# A minibinder against a Corynebacterium thioesterase domain-containing protein

The target was a thioesterase domain-containing protein from Corynebacterium.

Target sequence: MKHSEIFEKFVAVSQTRPLNDEELQLINSHPQGLAGLIGLRFTHISADEIRSEVDVVPDHHQPWGVANGGLFCTITESTASVGSLILAGKPVVGVNNNTDFLKPVAEGTVTAVATPLYKGRRTQLWEVKISQGDVLLAASTLRTMVVQ

Starting binder sequence: LEEELKKLAQMPPTQQVAGRIYQIAQMKYAEENGLTGDPRKFLESQEFQEALEKFLDDLYKKYGGPLANY

The two are predicted to dock like this:
């Protein structure tokens, strides 16, 4: 099954209810592209909220031994774009990723929560907060536009 | 600027094309509303989101292109 066919199947489900654990496991067993490379896994997918996790490892580090700011940008993009696909029911592209890097992290699991700020017909805007426990590490907005 | 928008609307809708259209839209909105300083305050506003949707609808209505019938 192609990766696009997997997401198409779950777009329709996600518009009506959160994905269940088996559906999440299926998505997470087919990691794609940059999200797969950084080890991103989804922990919640619904029309109102996308959550994901990444275990921070040395391959994510900048020369100073903490996660590269680009890791947070990638988490934001990968997490919120799924939400936009669900909302639009069509392919989207990111047009602006604005991420504030608030605190460093070198290891352990970080968690991202994406919630919609605007659910437009042609555009979507997401807030993404990336944390480790109660510590906010990065705060982002992602703007997407429909391309089909 | 209108010539650039016409070309962009008719091009395949890559991330770079969509991104440039978005940049032009926010600049025009800021000019039309006399906005200066940090744009982040207006970019998250409900008013801007609705203006952006209208801008895109008007753009494709005026110039056509692959997204004109969306």
């Amino acid at each position: 099954m192609k990766h696009s066919e997997i997401f198409e199947k779950f777009v329709a489900v996600s518009q009506t209810r959160p994905l269940n654990d088996e559906e999440l496991q299926l998505i997470n067993s087919h990691p794609q592209g940059l999200a797969g490379l950084i080890g991103l896994r989804f922990t919640h997918i619904s029309a109102d909220e996308i959550r994901s996790e990444v275990d921070v490892v040395p391959d994510h580090h900048q020369p100073w031994g903490v996660a590269n700011g680009g890791l947070f940008c990638t988490i934001t993009e990968s997490t919120a774009s799924v939400g936009s696909l669900i909302l639009a029911g069509k392919p989207v592209v990111g047009v602006n990723n604005n991420t504030d890097f608030l605190k460093p992290v070198a290891e352990g699991t970080v968690t991202a929560v994406a919630t919609p700020l605007y659910k437009g017909r042609r555009t979507q805007l997401w807030e993404v907060k990336i944390s480790q426990g109660d510590v906010l590490l990065a705060a982002s907005t992602l703007r997407t536009m429909v391309v089909q | 600027l209108e010539e650039e928008l016409k070309k962009l609307a008719q091009m395949p809708p890559t991330q770079q094309v969509a991104g440039r259209i978005y940049q032009i839209a926010q600049m025009k909105y800021a000019e039309e509303n006399g906005l200066t300083g940090d744009p982040r305050k207006f970019l998250e506003s409900q008013e801007f989101q609705e203006a952006l949707e209208k801008f895109l609808d008007d753009l494709y209505k005026k110039y056509g292109g692959p997204l004109a019938n969306y």

All the structures and binding effects described here were computed, and none was measured.

## Along helix 4 and at the binder's tail

Let's begin with Q46P, in the binder's helix 4, where the glutamine lay against target Y118. This replacement was expected to leave affinity about the same. Proline made no lasting contact, while binder L52 picked up packing against target R143. The glutamine's contact seemed dispensable, and the starting binder remained the parent sequence.

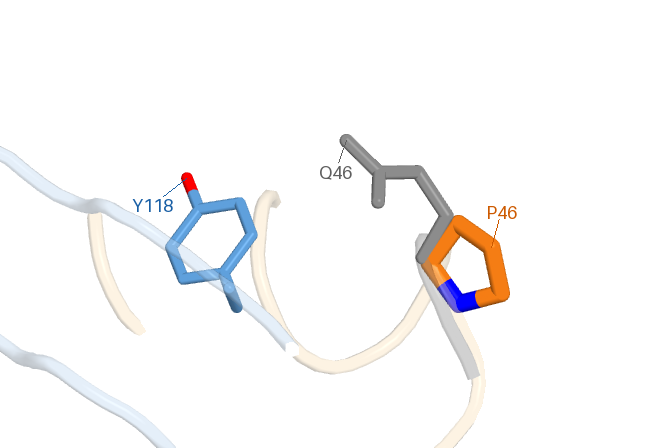
Q46P beside target Y118, with the old side chain in gray, the new one in orange and the target residue in blue. Here and below, any dashes link polar atoms that lie close in one sampled model; some don't hold up in repeat predictions, and the text doesn't count them.

The next design was R40I/Y70D. In helix 3, R40 hydrogen-bonded to target N98 and formed a salt bridge with D100. At the tail, Y70 touched target K90, R121, R122 and V146 and hydrogen-bonded with R121. Little change in affinity was expected, and the parent sequence stayed. Yet I40 only grazed target N98, and D70 found no stable partner. The contacts did not explain why so much could be given up.

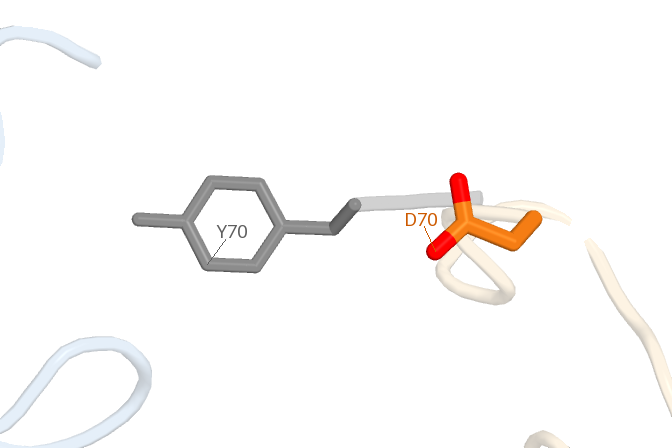
Y70D, with the old binder laid onto the new pose.

## Facing target R143

Y22R/Q49M changed two residues that hydrogen-bonded to target R143. Y22, in helix 2, also packed against that arginine and target V95, while Q49, in helix 4, rested on target Y118. The pair was expected to reduce affinity and was dropped. M49 lay against target Y118 and L125, and binder E44 gained contact with target T141, but both hydrogen bonds to R143 were gone. R22 also put a positive charge next to that arginine, so repulsion may have added to the cost.

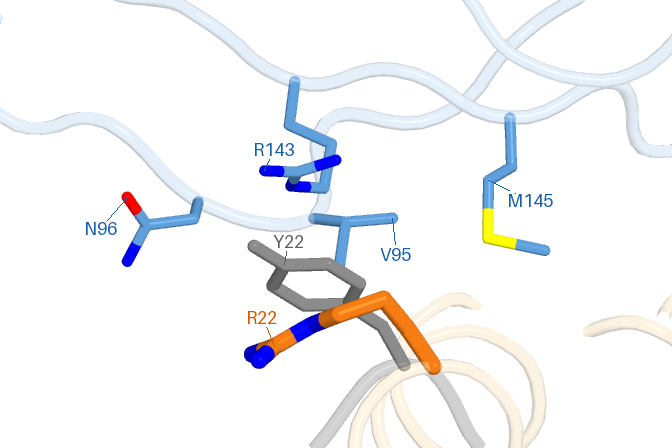
Y22R among target V95, N96, R143 and M145.

What about Y22N alone, replacing the same ring beside target V95 and R143 with a small, neutral amide? Affinity was expected to hold roughly steady, and the replacement was not kept. N22 touched only V95, while binder L52 and Y60 gained packing on target R143 and M145, respectively. Those contacts may have made up for the missing ring.

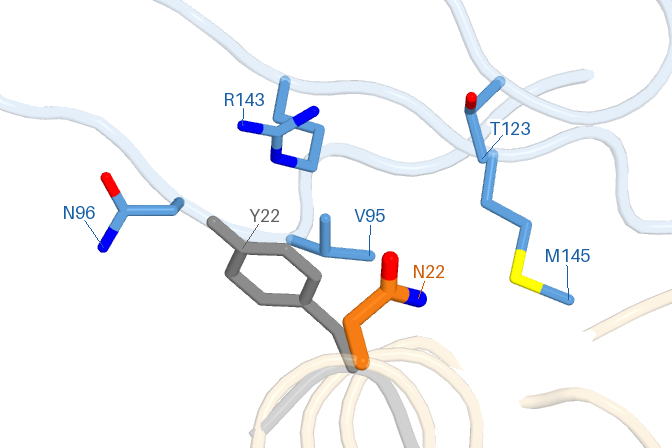
Y22N with target V95, N96, T123, R143 and M145.

## Helix 4 and the target's stretch from Y118 to T123

Now consider Q15T/E53H. In helix 2, Q15 lay on target V93 and hydrogen-bonded to the backbone of G94. In helix 4, E53 nestled against target Y118, G120 and R122, bonding to the backbone of R121, R122 and T123 and to the T123 side chain. This design was expected to reduce affinity greatly and was set aside. The binder could not be placed reliably on the target. Losing either set of backbone bonds could have been responsible.

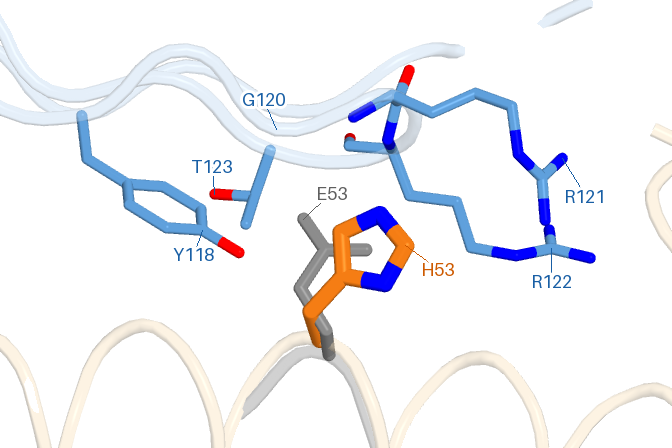
E53H beside target Y118 and G120 through T123.

Q46E/F48I altered two helix 4 residues, the glutamine on target Y118 and a phenylalanine that only brushed target R143. A large reduction in affinity was expected, so the parent sequence stood. No trustworthy bound arrangement emerged, and the modest original contacts did not explain the loss. Since position 46 had tolerated proline, the new negative charge or some structural role of the F48 ring seemed a likelier cause than the missing glutamine.

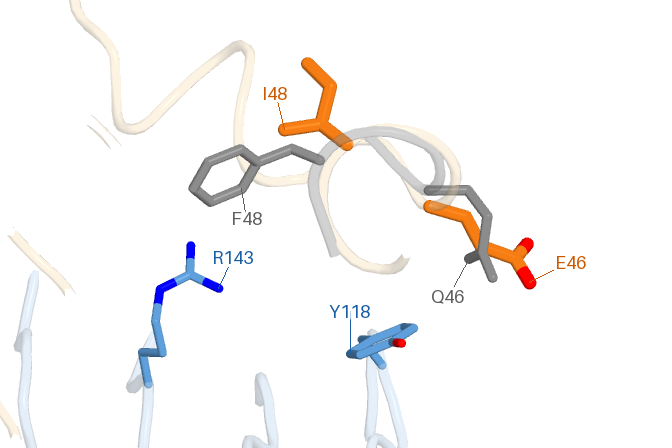
Q46E/F48I with target Y118 and R143.

In F48L/L56E, that same phenylalanine at the edge of R143 changed along with a helix 4 leucine lying against target R122 and M145. The combination was expected to reduce affinity sharply and was discarded. Its binding geometry was uncertain. Pressing a carboxylate against methionine could be costly, because the charge must shed water, but this design also lacked the F48 ring, and the two effects could not be separated.

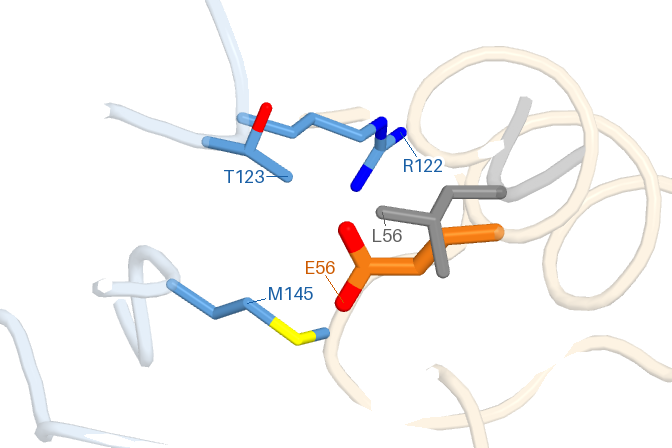
L56E near target R122, T123 and M145, with the variant laid onto the earlier design's pose.

E53W changed only the glutamate that bonded to the target backbone from R121 to T123. By itself, it was expected to reduce affinity greatly, and it went no further. There was no dependable complex to inspect, but the chemistry suggested a reason. A carboxylate can accept hydrogen bonds from several backbone NH groups at once, whereas tryptophan cannot, and its large ring needs more room.

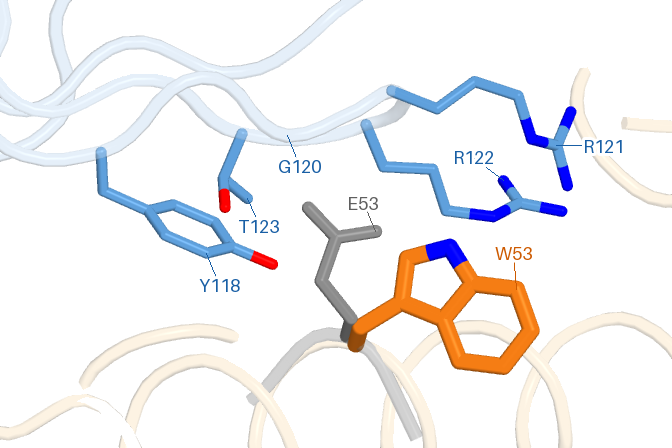
E53W with target Y118, G120, R121, R122 and T123.

Next came Q49I/E53S, replacing the glutamine between target Y118 and R143 together with that backbone-binding glutamate. These replacements were expected to reduce affinity, and neither was retained. I49 still touched Y118 but could not hydrogen-bond to R143, and S53 kept only a bond to the backbone of target R121. Serine was probably too short to do all of glutamate's work, although the lost amide at binder position 49 may have mattered too.

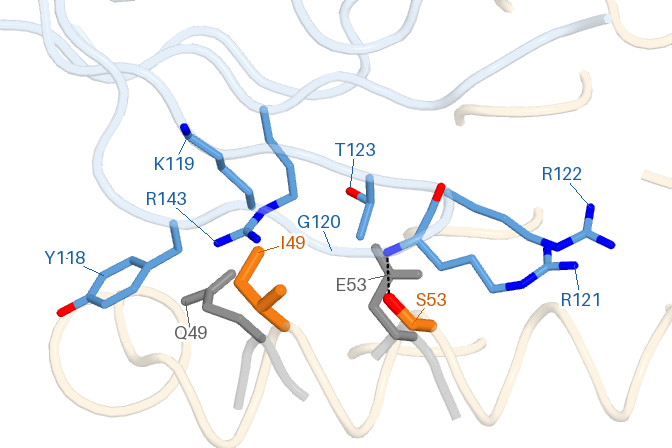
Q49I/E53S with target Y118 through T123 and R143.

E50P put proline into helix 4, at a glutamate that scarcely reached target Y118. The expected affinity was essentially unchanged, and the parent sequence was kept. P50 settled against Y118 as binder Q46 left it. Binder L52 gained contact with target R143, while binder R40 lost its salt bridge to target D100. These shifts may have balanced out, despite proline's tendency to disturb helices.

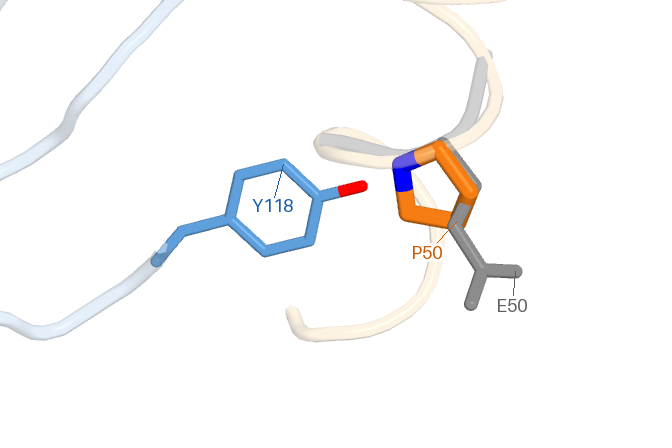
E50P next to target Y118.

P13L/E53F combined a change at the loop proline resting on target V147 with another at the glutamate holding the target's R121 to T123 backbone. Affinity was expected to fall steeply, and the design was left behind. No convincing bound structure was obtained. Phenylalanine lacks glutamate's hydrogen-bonding oxygens, so the result fitted that of E53W, though the share due to P13L remained unknown.

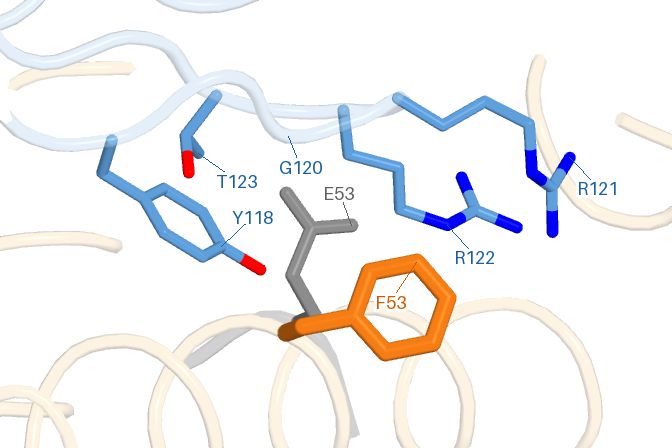
E53F alongside target Y118 and G120 through T123.

## The tail, helix 3 and the target's strand around M145

Q49N/Y70F shortened the amide that met target Y118 and R143, and removed the hydroxyl from the terminal tyrosine beside target K90, R121, R122 and V146. This design was expected to enhance affinity and became the parent sequence. N49 preserved both the Y118 packing and the R143 hydrogen bond. F70 stayed against R121, R122 and V146, without the K90 contact or the hydrogen bonds. A shorter amide may cost less flexibility to hold in place, but the contacts offered no clear explanation, and neither replacement was tested alone.

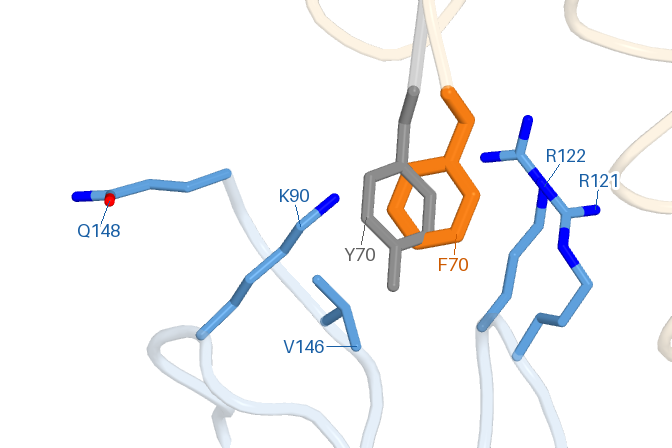
Y70F among target K90, R121, R122, V146 and Q148.

On that parent sequence came E44R/F70V. In helix 3, E44 lay against target L117 and L125, while F70 rested on target R121, R122 and V146. Together, the replacements were expected to enhance affinity, and both were carried forward. R44 kept the L117 contact and formed a salt bridge with target E127. V70 packed against R122 and V146, and its backbone bonded to R121, although binder E53 lost its bond to the target's T123 side chain. Better charge pairing and a compact tail could each have helped.

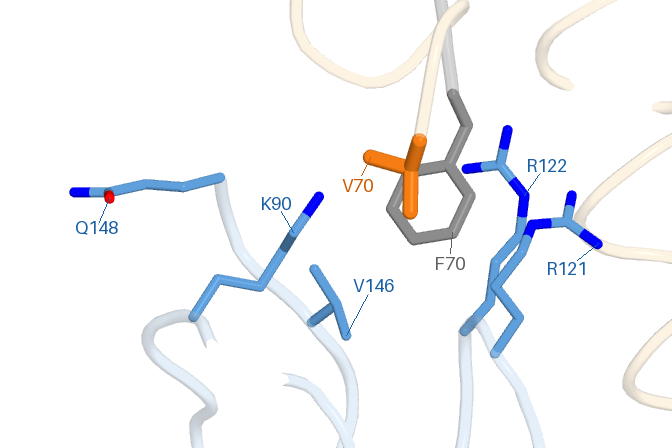
F70V with target K90, R121, R122, V146 and Q148.

A18L enlarged a helix 2 alanine that touched target M145. Enhanced affinity was expected from this single replacement, and it joined the parent sequence. L18 had the same partner, and elsewhere binder R40 gained a hydrogen bond to target N98. Leucine probably covered the nonpolar methionine more fully than alanine's methyl group could, improving an existing contact.

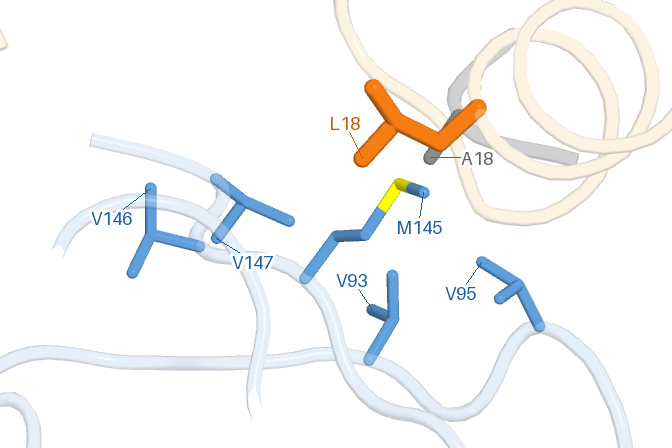
A18L amid target V93, V95, M145, V146 and V147.

V70Y returned tyrosine to the tail, where valine touched target R122 and V146 and bonded through its backbone to R121. The change was expected to reduce affinity, so valine stayed. Y70 made no persistent contact. Binder Y22, L56 and Y60 also lost packing on target M145, T123 and R122, respectively. Tyrosine had reached the target in the starting binder, so its fit apparently depended on the surrounding sequence, and here the smaller side chain seemed to sit better.

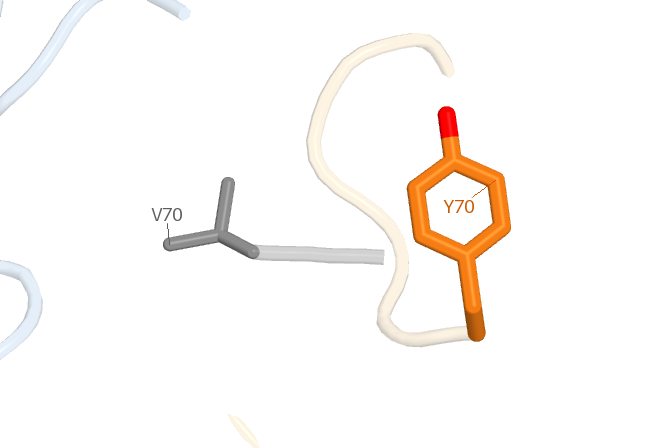
V70Y, shown with the old binder superimposed on the new pose.

## Helix 2 over target V95 and R143

G19V added a side chain in helix 2, where glycine hardly touched target V95. It was expected to make little difference to affinity and was not adopted. V19 did pack against V95, and binder E53 recovered its bond to the target's T123 side chain. However, binder Y22 lost its packing on target M145, R40 its bond to target N98, and E53 its packing on target R121. The local gain may have been offset by these shifts.

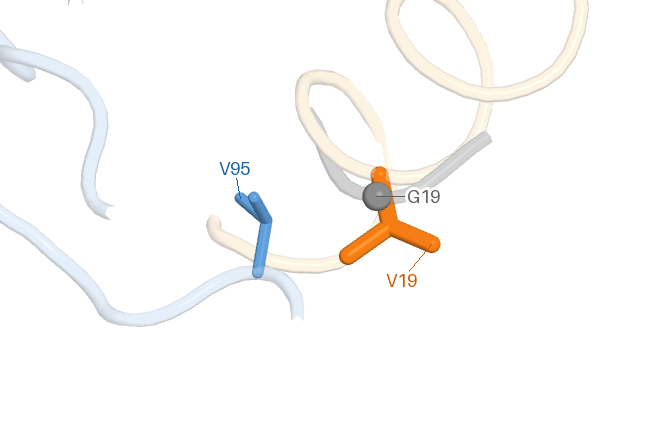
G19V facing target V95.

In Y22E/F48Y, the tyrosine being replaced lay across target V95, R143 and M145 and hydrogen-bonded to R143, which the phenylalanine only skimmed. Affinity was expected to stay about level, leaving the parent sequence in place. E22 formed a salt bridge with R143 and still touched M145, but it lost V95, and binder L43 lost its backbone bond to R143. The charge pair may simply have repaid those losses. Y48 remained at the fringe of the interface, with an aromatic ring preserved.

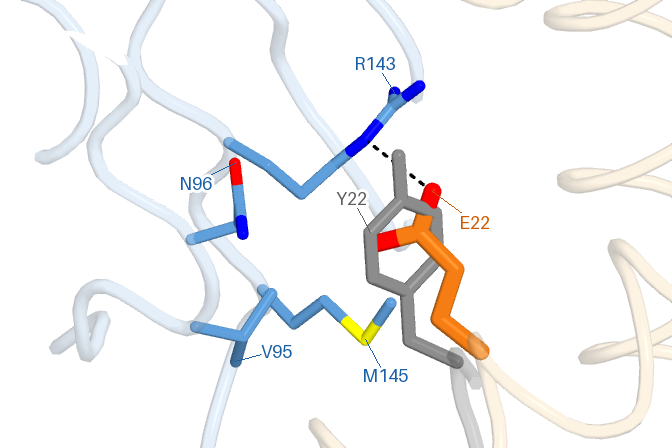
Y22E near target V95, N96, R143 and M145.

## The interface as a whole

The best design overall carried A18L/E44R/Q49N/Y70V. Together, these replacements were expected to enhance affinity greatly over the starting binder, and the interface was modelled with confidence.

Final binder sequence: LEEELKKLAQMPPTQQVLGRIYQIAQMKYAEENGLTGDPRKFLRSQEFNEALEKFLDDLYKKYGGPLANV

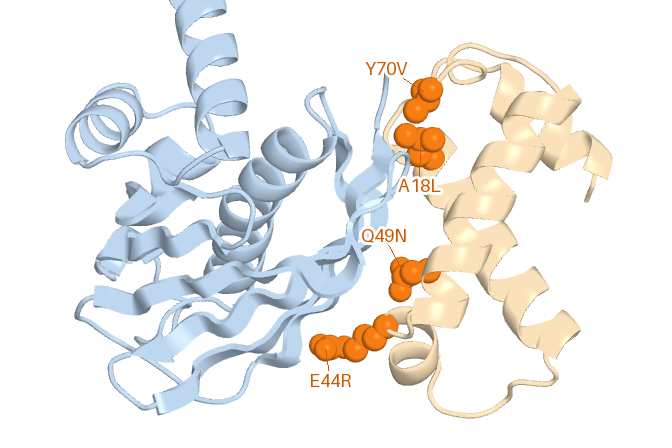
The whole final complex, with the target in pale blue, the binder in pale orange and the side chains that differ from the start as orange spheres.

So what did this target want from a binder? Most clearly, the predictions favored glutamate at binder position 53, accepting hydrogen bonds from the target backbone at R121 to T123. Every design that replaced it fared worse, especially those with a ring there. Nearby, the best design kept binder D57 paired with target R121 and R122, and its Q15 bonded to the backbone of target G94, though neither was tested alone.

The predictions also favored nonpolar side chains around target M145 and V146, with leucine over alanine at binder position 18 and valine over tyrosine at 70. Evidence from paired replacements supported leucine at 56, arginine at 44 opposite target E127, an amide at 49 reaching target R143, and possibly an aromatic ring at 48. Binder positions 19, 22, 46 and 50 each tolerated at least one quite different side chain without a predicted gain.

The main thing to avoid was giving up E53. More tentatively, the predictions argued against a positive charge at binder position 22 beside target R143, an acid at 46 or 56, and a purely nonpolar side chain at 49.